The target was a bacterial glutaredoxin domain-containing protein.

Target sequence: MTQPKQYIIYSTPTCGYCRLLKDWLTEQGVAFENVDVAMDPKRGQEMIQKTGQMGVPVSLITLADNREEIILGFDQRRIAALLGLPR

Starting nanobody, numbered sequentially along the chain: QVQLQESGGGLVQAGGSLRLSCAVSGSSVSRYIMDWYRQAPGKQRELVASLFRDGTTLYADSVKGRFTITRDNAKNTVYLQMNSLKPEDTAVYYCHANLSAGGFVLLGSGYWGQGTQVTVSS

Here is the predicted structure of the unmutated complex.
């Protein structure tokens, strides 16, 4: 398992996939910053500007080699591959 | 427009059981992530259970093994079976629906019911 330099999750409290993602990352020992876009309109606009869409969750990941990856939705398989996590 | 109507709340003795219903109108229940939330006096509203379109379920730790969320597509209704009830389960219970697609939900797409009171006495 490789810890990212930064892992930001854009989410809302009523988002089922956001809960699944956060629970899974917690179980895997991956640290992340949660951004509640329902409570923070500026960060919600930031998400929309970066991704061109209004869906949550959005993972913004800075890898150990400084590459930035944006993953839309609860794409567990792709996130696991990026971080070297088991499925 | 989608509307959610909860029913089945009431007063019950500790250790007892209740079944809550959430009737959905205006759309098929099968298109949504369906949730139950609850809010006790003086506390924040909290998630109780979620049922995803593919049948995946998620429960708050405080209710695991005691509560079961299910869906009946023919009746367009979601249920919360609550067993082994405790006084701390006393709350207004709310049904919630989010339209889901591709592993995410769109901002602003949620619907709420008006709530049903559950009271668990000693």

Every structure and every effect on binding described here came from computation, not experiment.

## Round 1: Phe52→Gly and Gly103→Arg

The first round paired Phe52→Gly in the binder's CDR2 with Gly103→Arg in CDR3. Phe52 had rested against the target's helical Gly16, Tyr17 and Leu20, while Gly103 shared a backbone hydrogen bond with target Phe74.

Against the reference, meaning the best design so far, the variant was predicted to lose on affinity and was dropped. No reliable binding arrangement emerged. Losing the aromatic ring or crowding position 103 could each have been responsible.

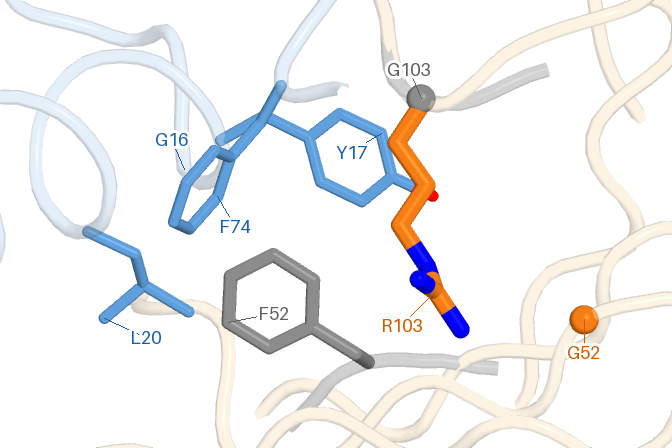
Phe52→Gly and Gly103→Arg, with old side chains in gray, new ones in orange, and target Gly16, Tyr17, Leu20 and Phe74 in blue. In every panel, a dashed line is a polar contact in that particular model; a bond that most other predictions lack is treated as absent in the text.

## Round 2: Leu58→Arg

Leu58, in CDR2, lay against target Arg19 and Leu20. Leu58→Arg was likely a large improvement, and the variant became the reference.

Arg58 kept only the Leu20 contact, and the binder's Phe104 lost touch with target Gly73, so the contacts did not explain the gain. Possibly a polar side chain suited this spot, near charged target residues, better than leucine.

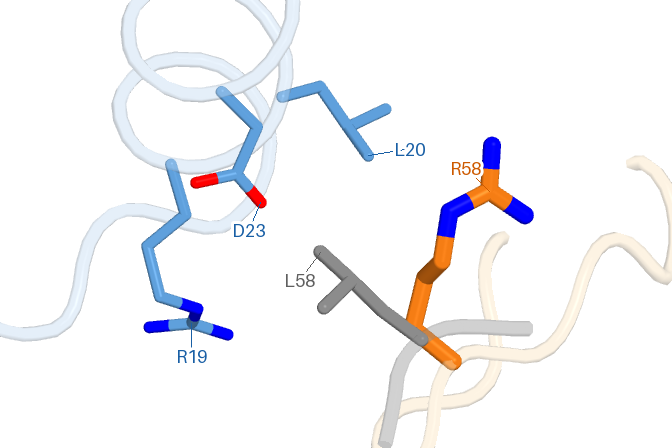
Leu58→Arg beside target Arg19, Leu20 and Asp23.

## Round 3: Asp35→Glu

Asp35→Glu lengthened a CDR1 side chain that formed a salt bridge with target Arg19. The variant was expected to bind more weakly than the reference and was set aside.

Glu35 kept the bridge, and the binder's Asn98 gained a hydrogen bond to the backbone of target Thr14, but binder Ser50 lost its bond to Arg19. The extra methylene may have disturbed a closely fitted polar network.

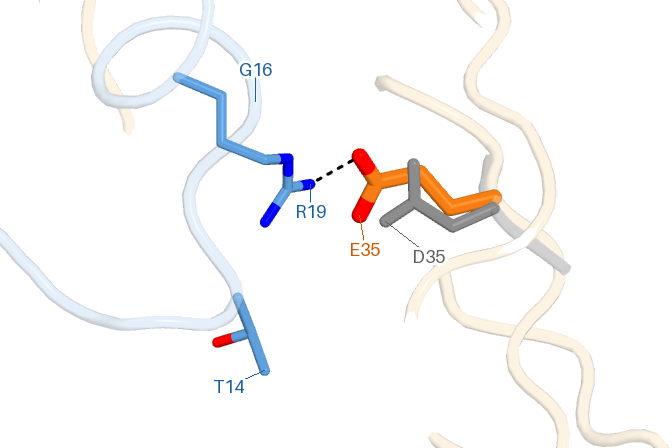
Asp35→Glu with target Thr14, Gly16 and Arg19.

## Round 4: Phe104→Ile

Phe104→Ile replaced a CDR3 ring that leaned on target Gly55 with a branched side chain. Variant versus reference: the two were predicted to bind about equally, so Phe104 stayed.

Ile104 reached target Leu72 and Gly73 as well as Gly55, and the binder's Ser100 settled against target Tyr17. These additions may merely have made up for the missing ring.

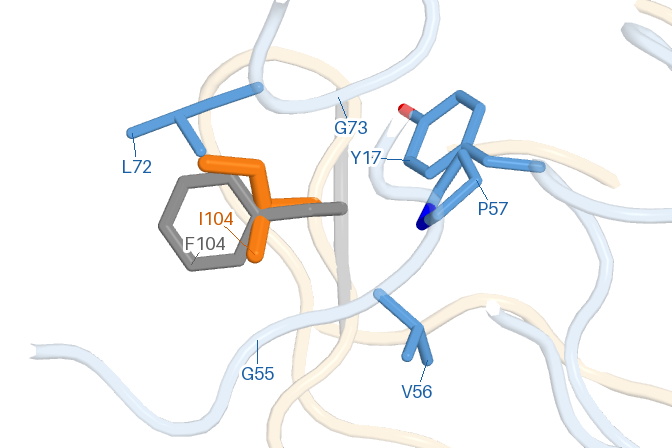
Phe104→Ile among target Gly55, Val56, Leu72 and Gly73.

## Round 5: Ser100→Phe

Ser100→Phe enlarged a CDR3 residue that only grazed target Tyr17. In the prediction, it rendered the binder far less potent at binding the target, and it was discarded.

The complex could not be modelled with confidence. Although neighboring aromatic rings can stack, there may have been no room for another here.

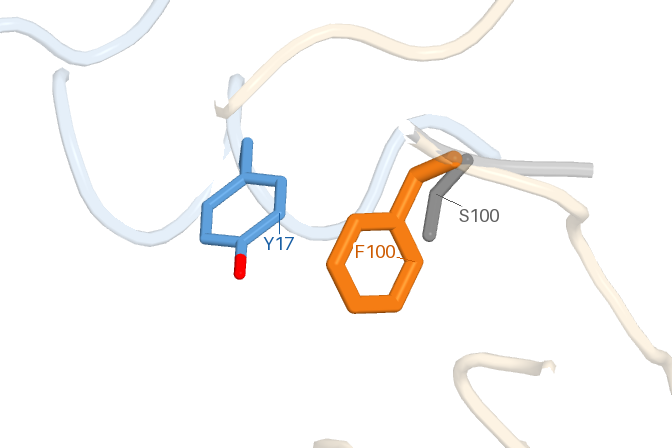
Ser100→Phe next to target Tyr17.

## Round 6: Asn98→Leu, Phe104→Arg and Leu107→Tyr

Three CDR3 changes came together: Asn98→Leu, Phe104→Arg and Leu107→Tyr. Asn98 had brushed target Thr14 and Cys15, and Phe104 touched target Gly55. Leu107 nestled among target Val37, Met54 and Val56, with a backbone hydrogen bond to Met54. Scoring suggested poorer binding, and the reference stood.

Leu98 remained peripheral, while Arg104 hydrogen-bonded to target Gln53 and met Val56, Leu72 and Gly73. Tyr107 extended to target Thr12 and Met47 but lost the backbone bond. That loss was a plausible cost, though no change was isolated.

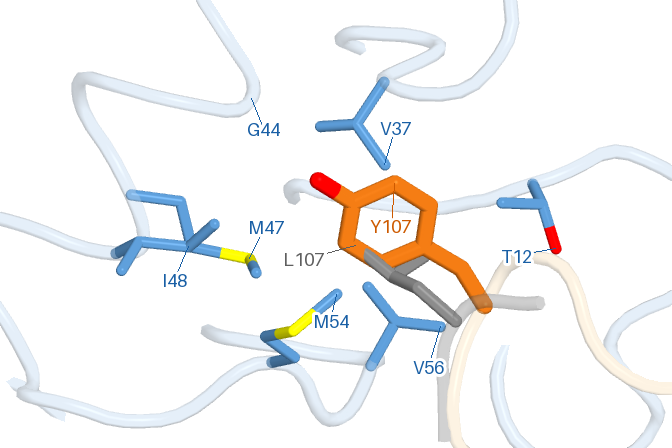
Leu107→Tyr among target Thr12, Val37, Met47, Met54 and Val56.

## Round 7: Phe52→Leu and Arg58→Ala

Phe52→Leu and Arg58→Ala shrank two CDR2 residues that shared target Leu20, with Phe52 also covering target Gly16 and Tyr17. Against the reference, the variant lost heavily on predicted affinity and was dropped.

Its placement on the target was uncertain. Trimming both side chains probably left too little surface against the helix.

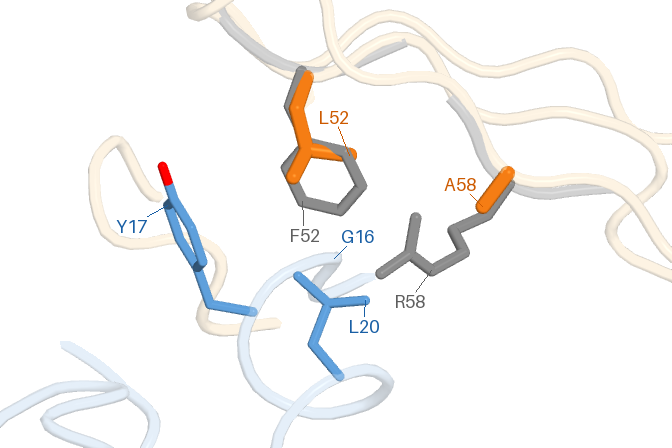
Phe52→Leu and Arg58→Ala, laid onto the earlier design's pose, with target Gly16, Tyr17 and Leu20.

## Round 8: Ser100→Gly and Leu107→Ala

Ser100 had skimmed target Tyr17, while Leu107 covered the hydrophobic patch of target Val37, Met54 and Val56. Ser100→Gly with Leu107→Ala was likely a setback, and neither was kept.

Ala107 retained the backbone bond to Met54 but packed only against Val56. New contacts from binder Phe104 to target Gly73 and binder Val105 to target Tyr17 apparently could not compensate. An underfilled patch seemed a likely cause, although glycine may also have loosened the loop.

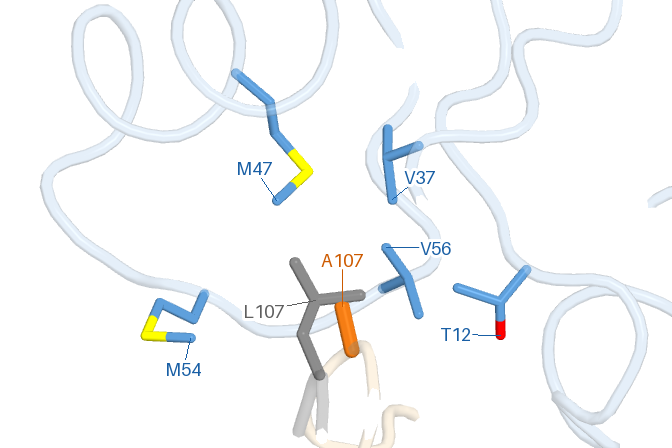
Leu107→Ala facing target Val37, Met54 and Val56.

## Round 9: Ile33→Gly and Arg58→His

Ile33→Gly removed a CDR1 side chain lying against target Tyr17, and Arg58→His altered the contact with target Leu20. The variant was expected to bind far more weakly than the reference and went no further.

No dependable structure was available to separate the two effects. Uncovering Tyr17 was one possible explanation.

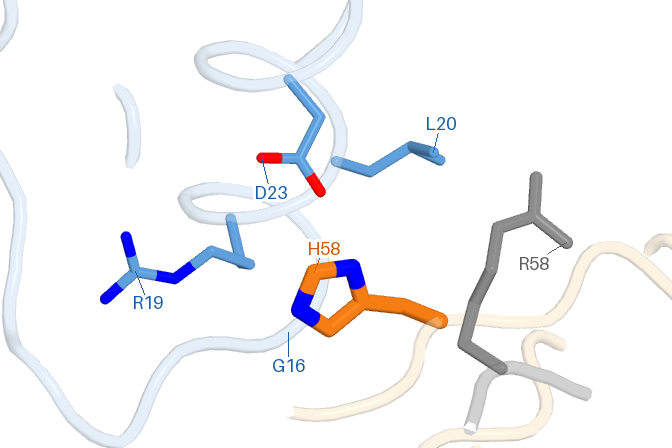
Arg58→His near target Gly16, Arg19, Leu20 and Asp23.

## Round 10: Leu107→Arg

Leu107→Arg put a charge where leucine had met target Val37, Met54 and Val56. Set beside the reference, the variant was predicted to bind far more weakly, so leucine stayed.

The binder found no convincing position on the target. Burying a charge among nonpolar groups is costly, which probably made arginine a poor match for this patch.

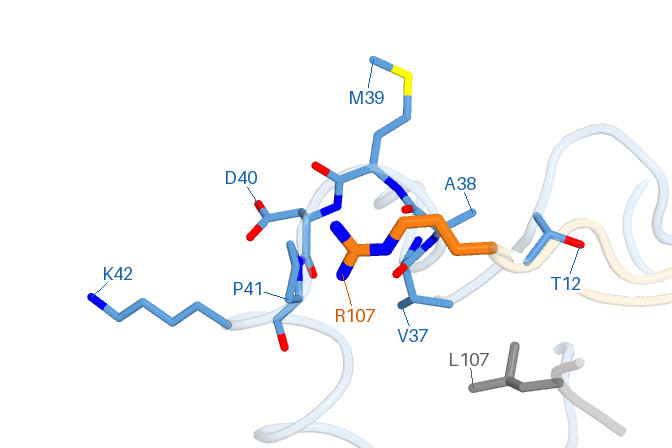
Leu107→Arg, laid onto the earlier design's pose, with target Thr12 and Val37 through Lys42.

## Round 11: Arg53→Pro, Thr56→Gly and Phe104→Met

Arg53→Pro and Thr56→Gly changed CDR2 residues with no lasting target contact, while Phe104→Met replaced the ring on target Gly55. Together they were predicted to make the nanobody a more potent binder, and all three entered the reference.

Met104 spread across target Gly55, Val56, Leu72 and Gly73. Pro53 grazed target Tyr17, and Gly56 made no steady contact. Elsewhere, binder Arg58 gained a salt bridge to target Asp23, and binder Ser100 packed against and hydrogen-bonded to Tyr17. Flexible methionine may have followed the surface better, or a reshaped CDR2 may have helped.

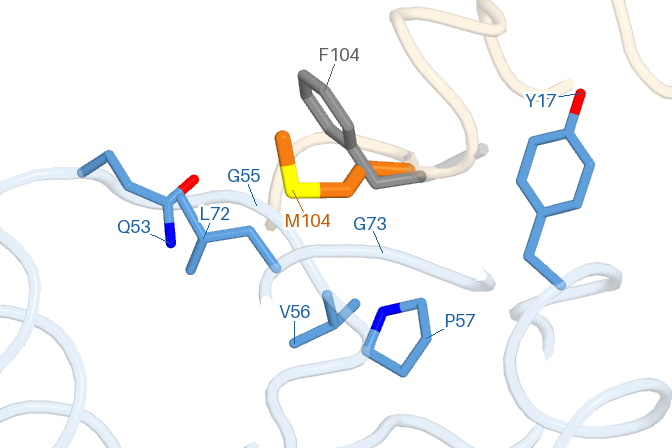
Phe104→Met among target Gln53, Gly55, Val56, Leu72 and Gly73.

## Round 12: Gly103→Ser

Gly103→Ser added a small side chain to a residue that held target Phe74 through a backbone hydrogen bond. Scoring pointed to better predicted binding, and the change was carried forward.

Ser103 preserved that bond, added one to the Phe74 backbone and packed against the same residue. Its hydroxyl probably reinforced an existing anchor without displacing it.

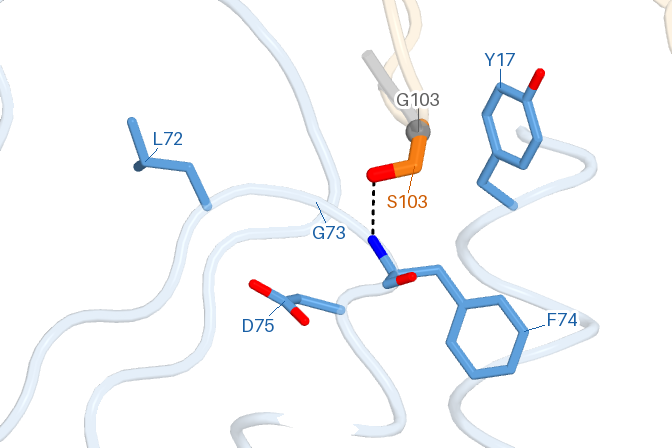
Gly103→Ser beside target Tyr17, Gly73, Phe74 and Asp75.

## Round 13: Arg58→Lys, Ser100→Asn and Ser103→Leu

This round combined Arg58→Lys, Ser100→Asn and Ser103→Leu. On the target, Arg58 had engaged Leu20 and Asp23, Ser100 had held Tyr17, and Ser103 had held Phe74. The variant roughly tied on predicted affinity, leaving the reference unchanged.

Lys58 and Asn100 reproduced their predecessors' contacts. Leu103 gave up the side-chain hydrogen bond but reached target Tyr17, and binder Met104 picked up target Gln53. Added packing may have balanced the lost bond.

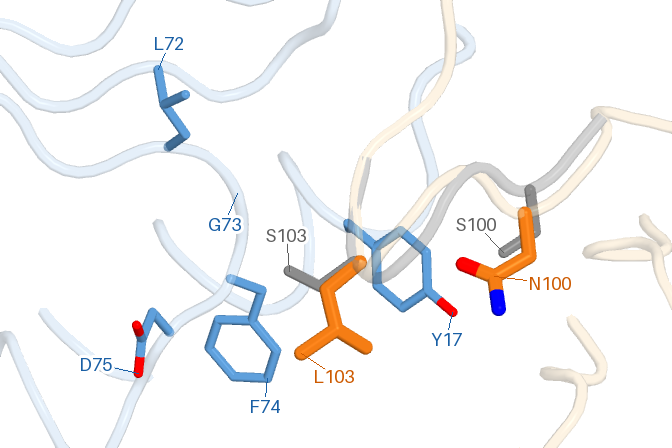
Ser103→Leu and Ser100→Asn with target Tyr17, Gly73 and Phe74.

## Round 14: Phe52→Arg, His96→Gln and Asn98→Thr

Phe52→Arg replaced the ring on target Gly16, Tyr17 and Leu20. Alongside it came His96→Gln, at a contact with target Thr14, and Asn98→Thr, at the fringe of target Thr14 and Cys15. The combination was likely a large setback and was rejected.

There was no trustworthy complex to inspect. Every variant lacking Phe52 had fared worse, suggesting that the helix favored its flat, nonpolar face, but each also carried other changes.

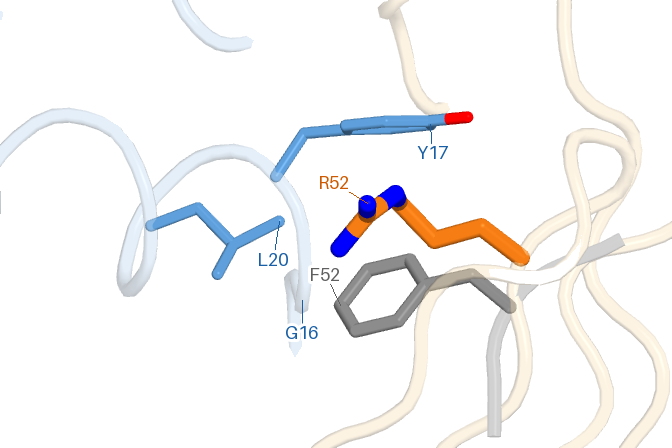
Phe52→Arg against target Gly16, Tyr17 and Leu20.

## Round 15: Ile33→Val and Gly110→Glu

Ile33→Val shortened a side chain touching target Tyr17, and Gly110→Glu added an acid at a CDR3 position with no stable contact. The variant was expected to bind more tightly than the reference and replaced it.

Val33 still met Tyr17, and Glu110 hydrogen-bonded to target Thr14. Binder Met104 gained target Gln53, while binder Ser100 let go of Tyr17. The new hydrogen bond was an appealing explanation, though valine could have contributed.

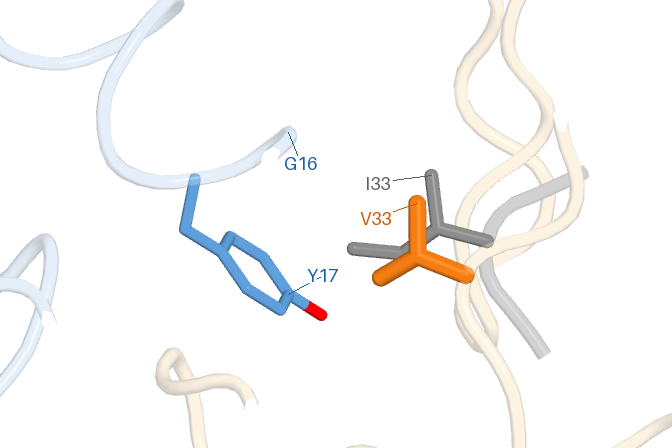
Ile33→Val beside target Gly16 and Tyr17.

## Round 16: Arg58→Asn

Arg58→Asn neutralized a residue that lay on target Leu20 and formed a salt bridge with target Asp23. Variant and reference were computed to bind about the same, and arginine remained.

Asn58 kept the Leu20 contact without the bridge. The charge pair therefore seemed to add little, consistent with polarity mattering more than charge in round 2.

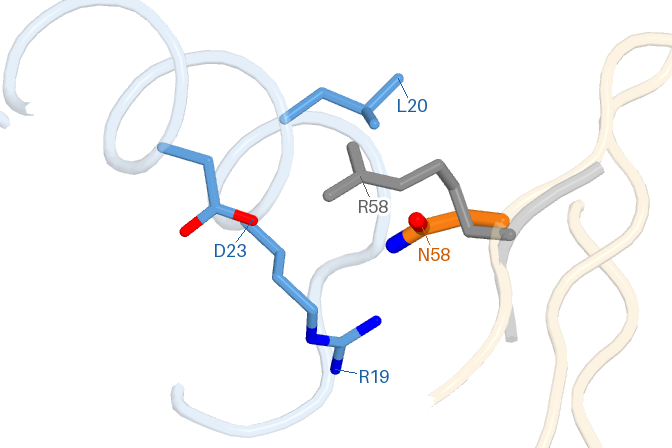
Arg58→Asn with target Arg19, Leu20 and Asp23.

## Round 17: Pro53→Trp and Val105→Lys

Pro53→Trp enlarged a residue at the edge of target Tyr17. Val105→Lys replaced one that sat against target Cys15 and Tyr17 and bonded backbone to backbone with target Val56. As modelled, the pair left the nanobody a far less potent binder, and both were dropped.

Trp53 remained marginal. Lys105 kept the backbone bond and hydrogen-bonded to target Thr12 and Thr14, but left Tyr17. Binder Ser103 and Met104 lost target Gly73 and Gln53, respectively. The new bonds may not have repaid the cost of burying lysine, although tryptophan could not be cleared of blame.

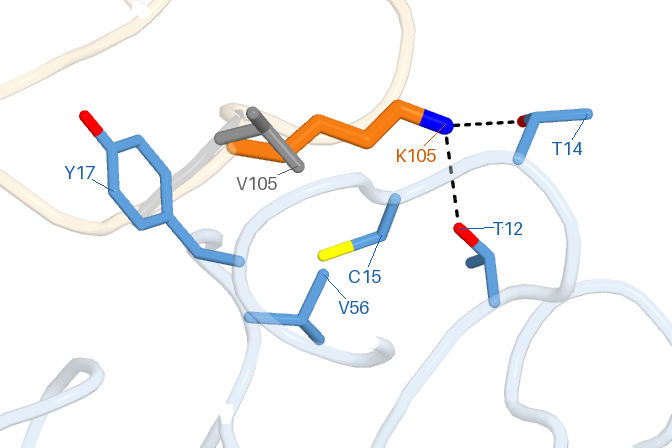
Val105→Lys among target Thr12, Thr14, Cys15, Tyr17 and Val56.

## Round 18: Leu107→Met

Leu107→Met placed a longer nonpolar chain on the patch formed by target Val37, Met54 and Val56. Scoring suggested essentially unchanged binding, so the reference kept leucine.

Met107 preserved those contacts and the backbone bond to Met54 while reaching target Thr12 and Met47. Binder His96 also met target Thr14. Leucine apparently already supplied most of what this patch rewarded.

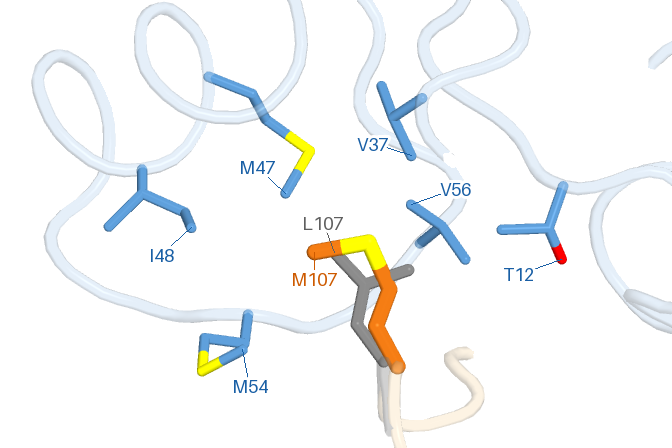
Leu107→Met among target Thr12, Val37, Met47, Met54 and Val56.

## Round 19: Ser50→Glu

Ser50→Glu introduced an acid where CDR2 had hydrogen-bonded to target Arg19. Against the reference, the variant came out about level on predicted affinity and was not adopted.

Glu50 formed a salt bridge with Arg19, but the binder's Arg58 now sat close to that same positive residue. Attraction and repulsion may have cancelled.

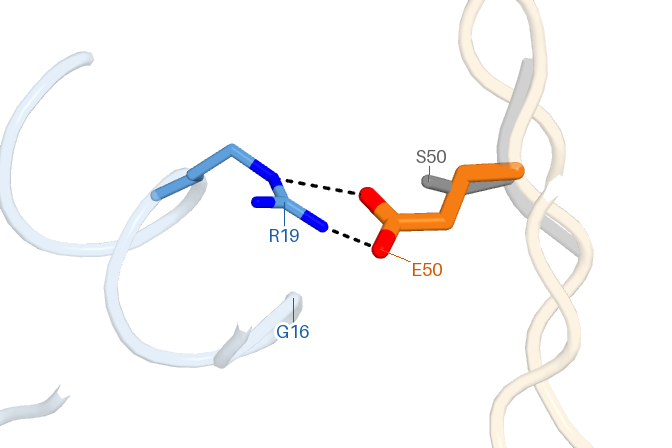
Ser50→Glu beside target Gly16 and Arg19.

## What the predictions favored

The best design was the round 15 variant, predicted to bind far better than the start. It carried Ile33→Val, Arg53→Pro, Thr56→Gly, Leu58→Arg, Gly103→Ser, Phe104→Met and Gly110→Glu.

Final sequence: QVQLQESGGGLVQAGGSLRLSCAVSGSSVSRYVMDWYRQAPGKQRELVASLFPDGGTRYADSVKGRFTITRDNAKNTVYLQMNSLKPEDTAVYYCHANLSAGSMVLLGSEYWGQGTQVTVSS

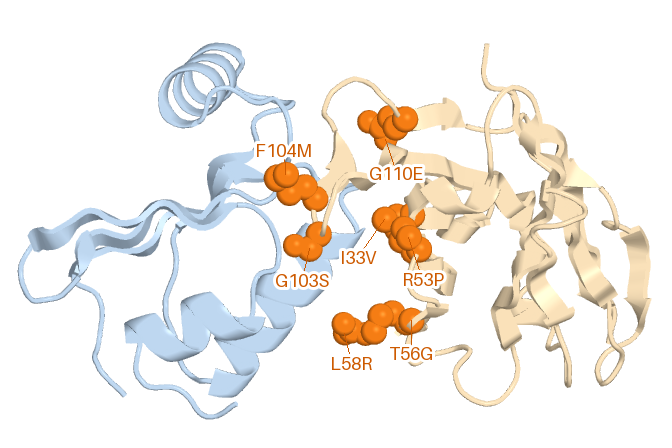
The final complex, with the target in pale blue, the binder in pale orange and side chains that differ from the start as orange spheres.

The predictions favored a CDR3 anchored by backbone hydrogen bonds from binder positions 103, 105 and 107 to target Phe74, Val56 and Met54. Serine improved on glycine at 103, and nonpolar side chains suited its neighbors: methionine, phenylalanine or isoleucine at 104, valine at 105, and leucine or methionine at 107. Glutamate at 110, reaching target Thr14, belonged to a favorable pair.

Along the target helix, the preferred binder kept Phe52 over Gly16, Tyr17 and Leu20, with valine or isoleucine at 33. Binder Asp35 and Ser50 held target Arg19, and position 58 did well with polar arginine, lysine or asparagine.

The changes to avoid were arginine at 107, a bulky ring at 100 and a longer acid at 35. Combined changes also cautioned against replacing Phe52, stripping the side chain at 33 or 107, and putting lysine at 105. Extra contacts alone did not ensure better predicted binding: the favored designs kept the backbone bonds intact and met nonpolar patches with nonpolar side chains.